Q: One glutamate on a target helix is ringed by an antibody's lysine, tyrosine, tryptophan and phenylalanine. It belongs to large ribosomal subunit protein eL13 from a Candidatus Bathyarchaeota archaeon, and the binder is an Fv with heavy (HC) and light (LC) chains.

Target sequence: MSIKAVVYRGRRKRFGKGFSVGELKAAGLSVREALALKIPVDVRRRTSHEENIRVLREYIAIVSRKEGLKEPAPSIGSGGSD

Starting design: VH: QVQLQESGGGLVQPRGSLKLSCAASGFTFSYAYMNWVRQAPGKGLEWVARIRNEANNYATYYADSVRDRFTISRDDSQSMLYLQMNNLKTEDTGIYYCVRSYFISAKGYWGQGTTLTVSS VL: DIQLTQSPSSLAVSAGEKVTMNCKSSQNLDLSFGNVKLLAWYRQKPGQSPKLLIYWASFRASGVPDRFTGSGSGTDFTLTISSVQAEDLAVYYCKQHKGKDTFGGGTKLEIK

In silico complex, binder last:
């Protein structure tokens, strides 16, 4: 399972090196936590895109479900984090 | 800033009932998984129940020791967590903690606890 | 259910000494595709509620002094206190959250 951040060159969208520190913070993650979750990080990028924050939140929700915790799979949506 | 305030503990006879409450503030309650954890006098910690958030259909989970006797519930509009305890036994005696958790962050935050004593 | 066994059940050391305590799980606690270990350490001082020290086996919670170090993976985990202070008098619990939450039985640390 892998995820990719998008970046913009003008109006063109493409995959970047990784999620910015600001995007991680908005999703409730430190850089160290992100790396432990195999989330690619770009410590140089200063932009913060809402779609990247949504991708991070969905990834966290998927990780939570796939690991199971010996609980039923939810029928709707994702689990939250601060 | 985060606060969890448990209430409703007291002295109850065996087979009695009691409802615990936990008032939450300082975080987005509707996103949290909420738990009850108890500690018998002089003993270790025992997880009791969890209720997930709305995105997970408020799914509930119970320790086998309390299944069918305890009901966890929440009111997101009031930021309240509840534990309805029925058919109480002396082994249910202890301090009951309200605990906020999230799976991925693993950062549990605990209230100060409320004491339940089940005694004749 | 996943069982956690802590050892020793108690120990007493002098201030400034190094302390190591162990937590063994009946099941692997690694997250299947990441470097996350679903094991936490809590400290409960006398008369207080438990406080988080370490999460994901080795991540210190905010405000926790760096004398506390968590390590381990799979089924074997360790909490180390490099130079014990008087305020470290407490019971230490490991907890897993891969399955239904369970706690170890605790390690009581006393300061001579």
């Amino acid at each position: 399972m892998s995820i990719k951040a998008v970046v913009y060159r003008g109006r063109r969208k493409r995959f970047g090196k990784g999620f910015s520190v600001g995007e991680l913070k908005a999703a409730g993650l430190s850089v160290r936590e992100a790396l432990a979750l195999k989330i690619p990080v770009d410590v140089r990028r200063r932009t913060s895109h809402e779609e990247n924050i949504r991708v991070l939140r969905e990834y966290i929700a998927i990780v939570s479900r796939k690991e199971g915790l010996k609980e039923p799979a939810p029928s709707i949506g994702s689990g939250g984090s601060d | 800033q985060v606060q969890l305030q448990e209430s409703g503990g007291g002295l109850v006879q065996p087979r009695g009932s009691l409802k615990l409450s936990c008032a939450a503030s300082g975080f987005t309650f509707s996103y949290a998984y909420m738990n009850w954890v108890r500690q018998a006098p002089g003993k270790g910690l025992e997880w009791v129940a969890r209720i997930r958030n709305e995105a997970n259909n408020y799914a509930t989970y119970y320790a086998d020791s309390v299944r069918d006797r305890f009901t966890i519930s929440r009111d997101d509009s009031q930021s309240m967590l509840y534990l309805q305890m029925n058919n109480l036994k002396t082994e249910d005696t202890g301090i009951y903690y309200c605990v906020r958790s999230y799976f991925i962050s693993a950062k549990g935050y605990w209230g100060q606890g409320t004491t339940l004593t089940v005694s004749s | 259910d996943i069982q956690l066994t802590q050892s020793p059940s108690s120990l007493a050391v002098s201030a400034g000494e190094k302390v190591t305590m162990n937590c063994k799980s009946s099941q692997n606690l690694d997250l299947s595709f990441g470097n996350v270990k679903l094991l936490a350490w809590y400290r409960q001082k006398p008369g207080q509620s438990p406080k988080l020290l370490i999460y994901w086996a080795s991540f210190r919670a905010s405000g926790v002094p760096d004398r506390f170090t968590g390590s381990g993976s799979g089924t074997d985990f360790t909490l180390t206190i490099s130079s014990v202070q008087a305020e470290d008098l407490a019971v230490y619990y490991c907890k897993q959250h891969k399955g239904k939450d369970t706690f170890g039985g605790g390690t009581k640390l006393e300061i001579k």

How does the antibody sit?

A: Every structure and binding effect here is computed, not measured, and numbering runs sequentially along each chain. That glutamate, target Glu33, forms a salt bridge with HC Lys107 and a hydrogen bond with LC Tyr55, with LC Trp56 and Phe59 lying against it. CDR-L1 and CDR-H3 cover target Leu37, Val63 and Glu67, while HC Arg50 and Arg52 pair with target Glu71.

Q: Evaluate HC Tyr102→Pro with LC Ser32→Pro, Gly34→Glu and Lys100→His. Ser32 hydrogen-bonds to target Glu67, Gly34 grazes target Ala36 and Lys38, and the others have no steady partner.

A: Predicted affinity decreases, and no reliable pose emerges. Proline lacks serine's hydroxyl and backbone NH and may distort CDR-L1, but no single mutation can be blamed.

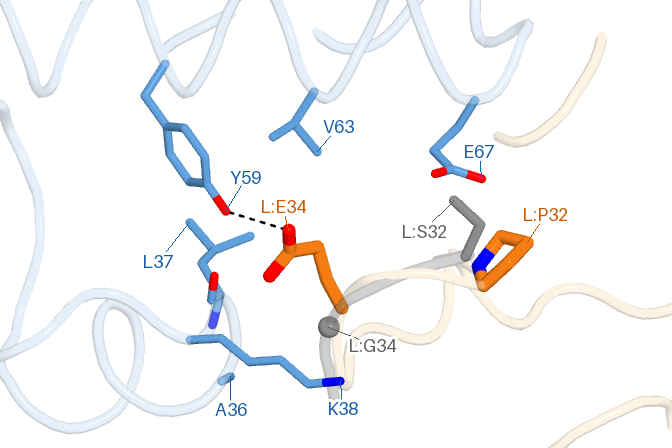
LC Gly34→Glu and Ser32→Pro near target Ala36, Lys38 and Glu67, with old side chains gray, new ones orange and target residues blue. Dashes in these pictures mark polar contacts in a single prediction; the description keeps to bonds found in a majority of the models.

Q: LC Leu31, in CDR-L1, rests on target Val63 and Glu67. Is binding lower or higher after Leu31→Phe?

A: Higher, in the prediction, so this becomes the working design. The ring keeps both contacts and adds target Lys66, probably because it covers more nonpolar surface. The pose shifts, bringing LC Phe33 onto target Lys38 and Tyr59 but breaking HC Arg50's salt bridge.

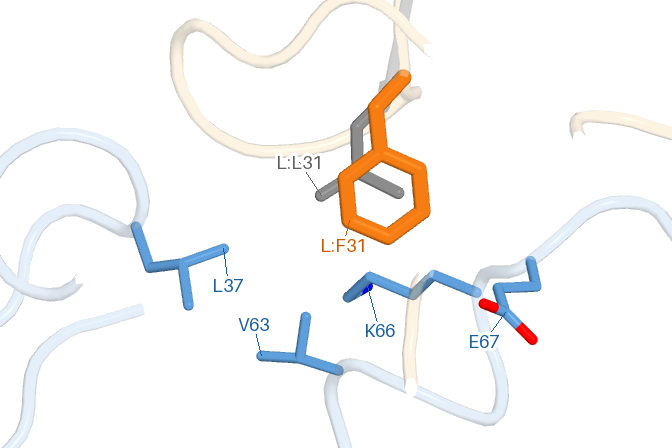
LC Leu31→Phe beside target Leu37, Val63, Lys66 and Glu67.

Q: LC Phe59, in CDR-L2, lies against target Arg32 and Glu33. Were the binder to carry Phe59→Glu, how would it fare?

A: Likely far worse than the working design. The antibody adopts a different pose, with the glutamate only brushing target Arg32. Removing the ring and putting an acid near target Glu33 may both hurt.

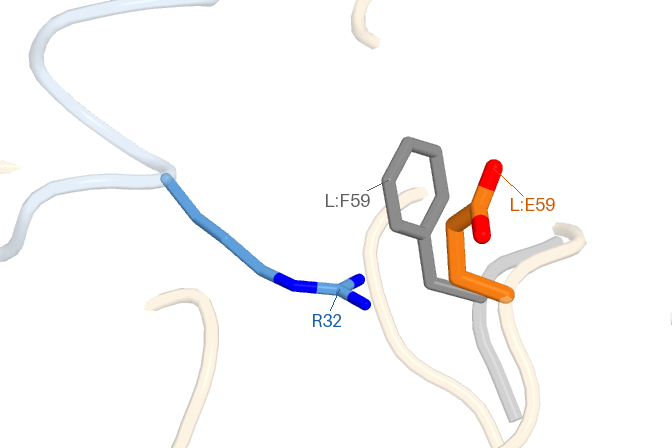
LC Phe59→Glu near target Arg32, with the old binder overlaid on the new pose.

Q: Evaluate LC Trp56→Thr with Phe59→Tyr. Trp56 covers target Glu33, Ala36 and Leu37, next to Phe59 on Arg32 and Glu33.

A: Predicted affinity falls sharply, with no dependable pose. Threonine is presumably too small to replace the indole, though the tyrosine's hydroxyl could also contribute.

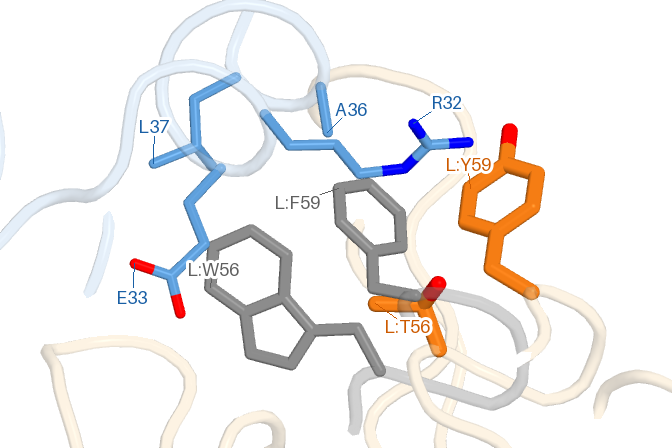
LC Trp56→Thr and Phe59→Tyr beside target Arg32, Glu33, Ala36 and Leu37.

Q: Is binding lower or higher after LC Phe59→Lys, which replaces the ring on target Arg32 and Glu33 with a positive charge?

A: Much lower, as modelled. The lysine finds no steady partner, the pose moves, and HC Lys107 loses its salt bridge to target Glu33. Since both charges fare badly, the ring's flat surface is probably what matters.

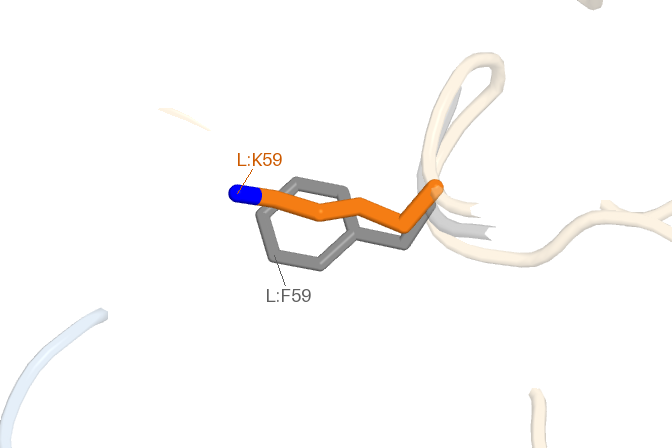
LC Phe59→Lys, with the old binder overlaid on the new pose and no target residue near enough to draw.

Q: LC Phe33 spreads over target Met1, Leu37, Lys38, Tyr59, Val63 and Lys66, while LC Ser58 skims target Arg32. How would Phe33→Leu with Ser58→Asp fare?

A: Likely on par, so the working design stays. Leucine retains only target Val63, while the aspartate gains a salt bridge and a backbone hydrogen bond with target Arg32. A loss and a gain may be cancelling.

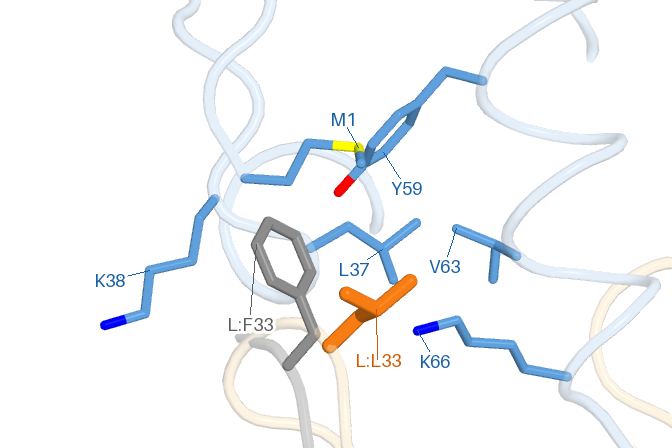
LC Phe33→Leu among target Met1, Leu37, Lys38, Tyr59, Val63 and Lys66.

Q: Evaluate LC Ser58→Asp with HC Tyr102→Gly. The serine again just reaches target Arg32, and the tyrosine, in CDR-H3, has no steady contact.

A: Predicted affinity increases, and both mutations are carried forward. Asp58 makes the same bonds to target Arg32, a plausible source of the gain. Gly102 has no steady contact either, but could help by changing the loop's flexibility.

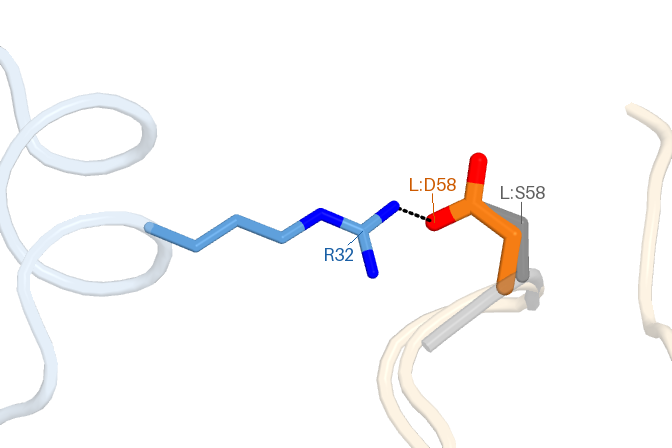
LC Ser58→Asp beside target Arg32.

Q: LC Val36 sits on target Ala36, and LC Phe59 on target Arg32 and Glu33. Is binding lower or higher after Val36→Phe with Phe59→Trp?

A: Far lower, by prediction. Phe36 adds target Leu37 and Trp59 adds target Ala36, but the pose shifts, and LC Phe31 loses target Lys66 while HC Tyr61 loses target Leu69. Either larger ring may be crowding the fit.

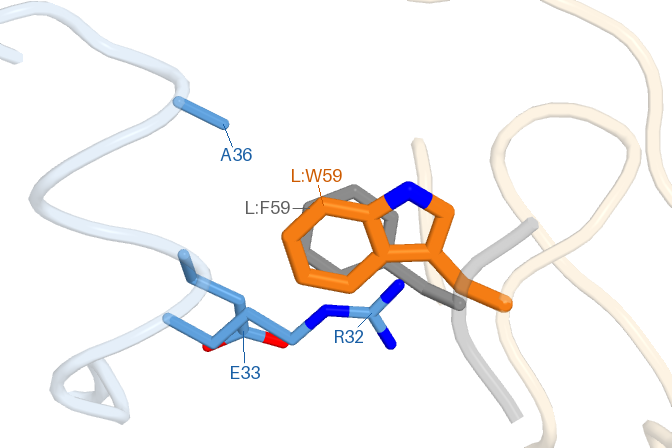
LC Phe59→Trp against target Arg32, Glu33 and Ala36.

Q: LC Asp58 is bonded to target Arg32, and LC Lys100, in CDR-L3, now touches target Leu69 and pairs with Glu71. How would Asp58→Glu with Lys100→His fare?

A: Likely worse. In a shifted pose, Glu58 hardly meets the arginine and His100 rests on target Pro72. Both salt bridges go, although HC Arg50 regains its bridge to target Glu71. The acid's length may matter as well as its charge.

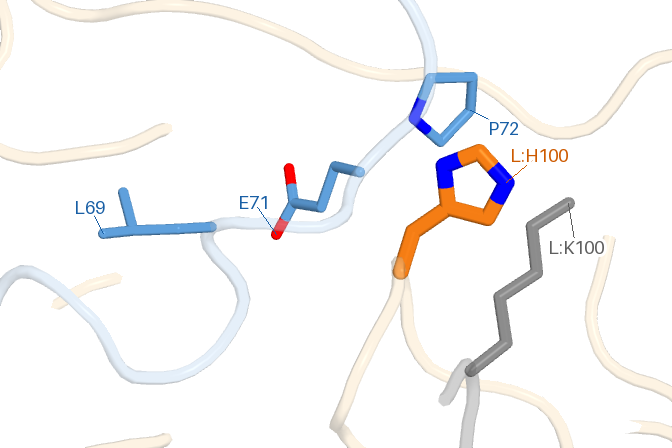
LC Lys100→His near target Leu69, Glu71 and Pro72.

Q: Evaluate LC Asp30→Asn with Asp58→Ser. Asp30 has no steady partner, and Asp58 holds target Arg32.

A: Predicted affinity decreases. Asn30 also lacks a partner, Ser58 gives up both bonds to the arginine, and HC Ile104 slips off target Leu37 as the pose moves. This supports a role for Asp58 without isolating it.

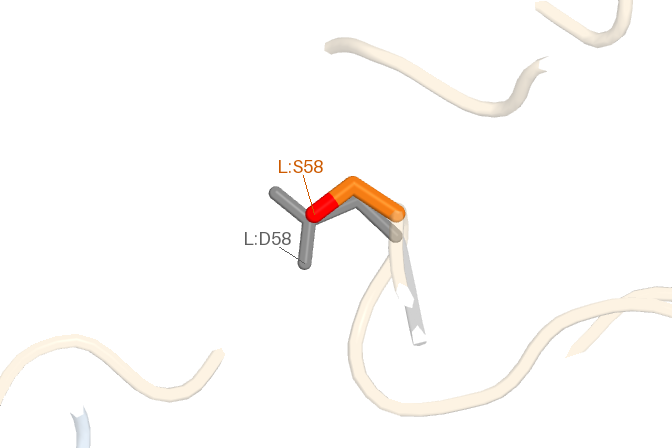
LC Asp58→Ser, with the old binder overlaid on the new pose and no target residue within drawing range.

Q: Take HC Glu54→Lys and Asn56→Asp, in CDR-H2, with LC Ser32→Glu and Lys100→Pro. Glu54 has no steady contact, Asn56 leans on target Arg65, Ser32 grazes target Lys66, and Lys100 meets target Leu69 and Glu71. Is binding lower or higher?

A: Higher, as computed, and all four join the working design. Asp56 forms a salt bridge with target Arg65, whose backbone now hydrogen-bonds to HC Arg52. Pro100 settles on target Lys70, giving up the Glu71 bridge, while Lys54 and Glu32 add no contacts. The closer hold on Arg65 is an attractive explanation, but the credit cannot be divided.

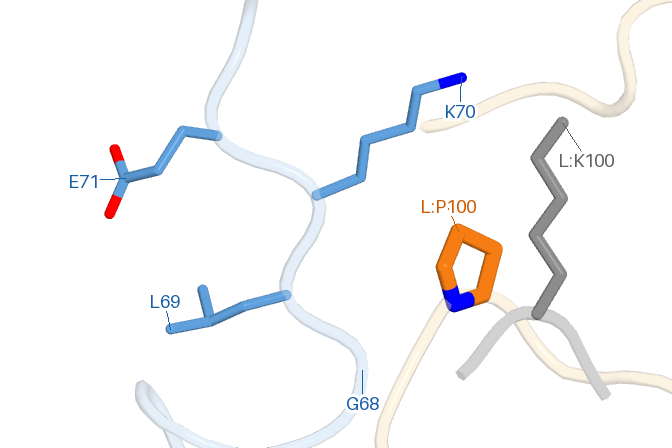
LC Lys100→Pro beside target Gly68, Leu69, Lys70 and Glu71.

Q: How would HC Phe103→Ile, Ser105→Asp and Ala106→Lys fare with LC Pro100→Lys? Phe103 touches target Ile60, Ser105 hydrogen-bonds to target Glu67, Ala106 has no steady partner, and Pro100 lies on target Lys70.

A: Likely about level, so none is kept. The pose shifts: Ile103 meets target Ser64 and Glu67, Lys106 bonds to target Glu33 and the Gly28 backbone, and Lys100 touches target Leu69. Asp105 loses serine's hydrogen bonds, perhaps offsetting those gains.

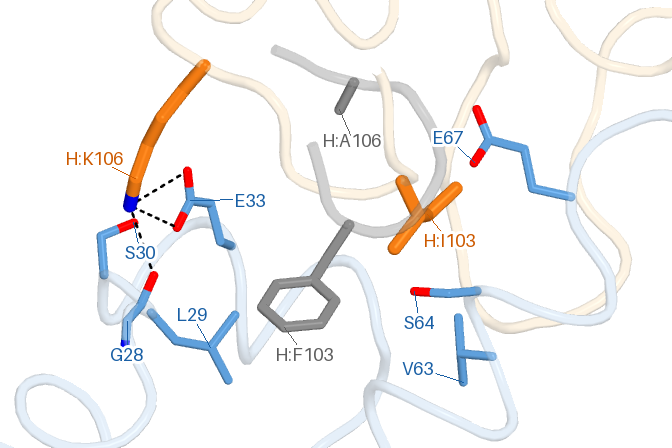
HC Phe103→Ile and Ala106→Lys near target Gly28, Glu33, Ser64 and Glu67, with the old binder overlaid on the new pose.

Q: Evaluate LC Phe59→Asn with Gly99→Arg. Phe59 now covers target Arg32, Glu33 and Ala36, and Gly99 skims target Gly68 and Leu69.

A: Predicted affinity drops steeply. Asn59 hydrogen-bonds to target Arg32 and Arg99 reaches target Lys70 and Glu71, but the pose moves and LC Asp58 and His97 lose backbone hydrogen bonds to the target. Losing the ring fits the earlier pattern, though the arginine may share the blame.

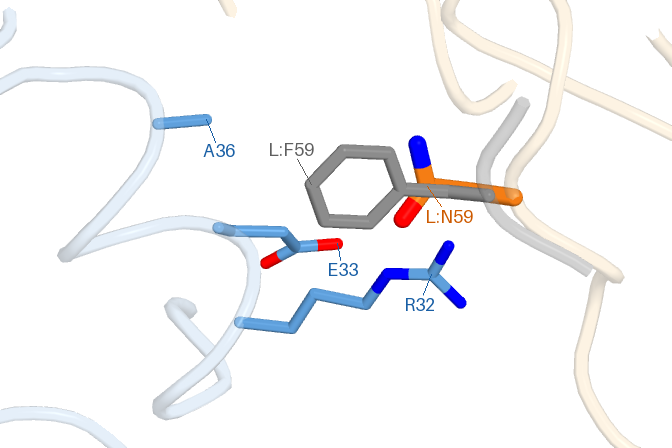
LC Phe59→Asn beside target Arg32, Glu33 and Ala36.

Q: HC Tyr33, in CDR-H1, lightly touches target Ser64 and Arg65, and LC Pro100 rests on target Lys70. Is binding lower or higher after Tyr33→Gly with Pro100→Asn?

A: Lower, in the prediction. Neither replacement holds a contact, and the shifted pose costs HC Arg52 its hydrogen bond to the target Arg65 backbone. Either original residue may help brace the surrounding loops.

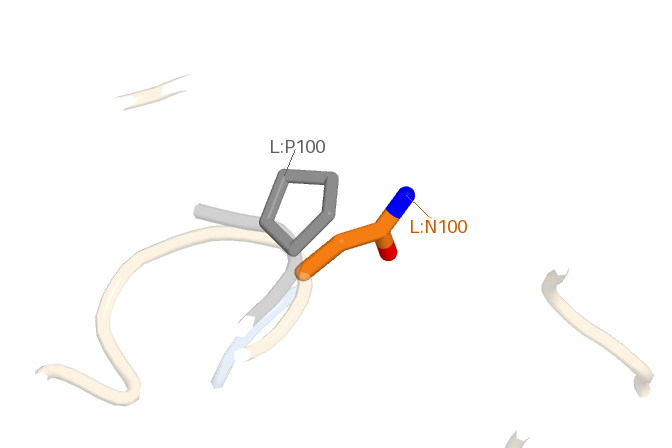
LC Pro100→Asn, with the old binder overlaid on the new pose and no target residue close enough to show.

Q: Were the binder to carry only HC Phe103→Leu, replacing the ring on target Ile60, how would it fare?

A: Likely on par, and the working design is unchanged. Leucine lies on target Val63, Ser64 and Glu67 instead, suggesting that this position accepts different hydrophobic shapes.

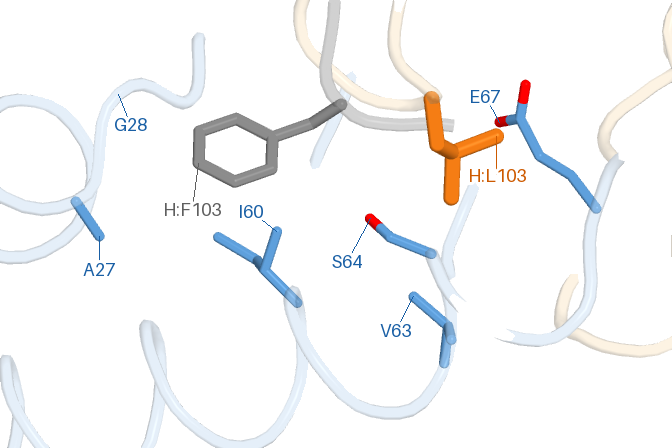
HC Phe103→Leu near target Ile60, Val63, Ser64 and Glu67.

Q: Which design comes out best overall?

A: The one carrying HC Glu54→Lys, Asn56→Asp and Tyr102→Gly with LC Leu31→Phe, Ser32→Glu, Ser58→Asp and Lys100→Pro. It is predicted to bind far better than the starting design, with moderate confidence in its interface.

Final design: VH: QVQLQESGGGLVQPRGSLKLSCAASGFTFSYAYMNWVRQAPGKGLEWVARIRNKADNYATYYADSVRDRFTISRDDSQSMLYLQMNNLKTEDTGIYYCVRSGFISAKGYWGQGTTLTVSS VL: DIQLTQSPSSLAVSAGEKVTMNCKSSQNLDFEFGNVKLLAWYRQKPGQSPKLLIYWADFRASGVPDRFTGSGSGTDFTLTISSVQAEDLAVYYCKQHKGPDTFGGGTKLEIK

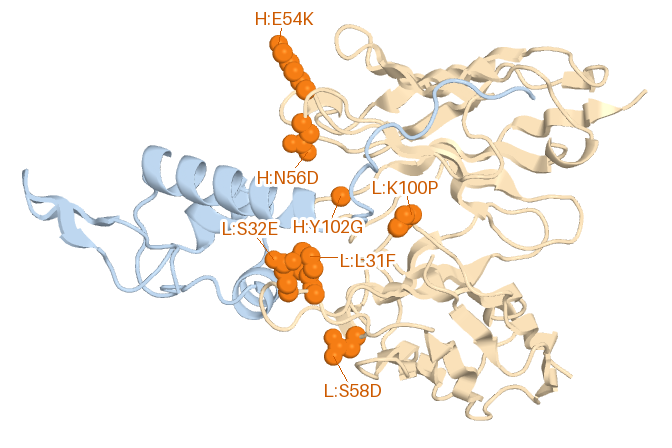
The final complex, with the target pale blue, the binder pale orange and side chains that differ from the start as orange spheres.

Q: What does this target want from a binder?

A: The predictions favor aromatic cover on its helices: LC Phe59 and Trp56 across target Arg32, Glu33, Ala36 and Leu37, and LC Phe31 and Phe33 on target Val63 and Lys66. Phe31 is the only gain traced to a single mutation. HC position 103 appears content with phenylalanine or leucine.

Around that core, they favor short acids facing the arginines, LC Asp58 at target Arg32 and HC Asp56 at target Arg65, although neither was changed alone. The best design also keeps HC Lys107 and LC Tyr55 on target Glu33, HC Ser105 on target Glu67, and CDR-L3 backbone bonds to target Gly68 and Leu69. Salt bridges to target Glu71 appear dispensable.

Above all, the predictions argue against replacing LC Phe59: either charge alone is very costly, and every combination that changes it also fares far worse. More tentatively, they disfavor shrinking LC Trp56, enlarging LC Val36, and lengthening or neutralizing LC Asp58. Extra contacts are no sure gain when the rest of the interface shifts to make room.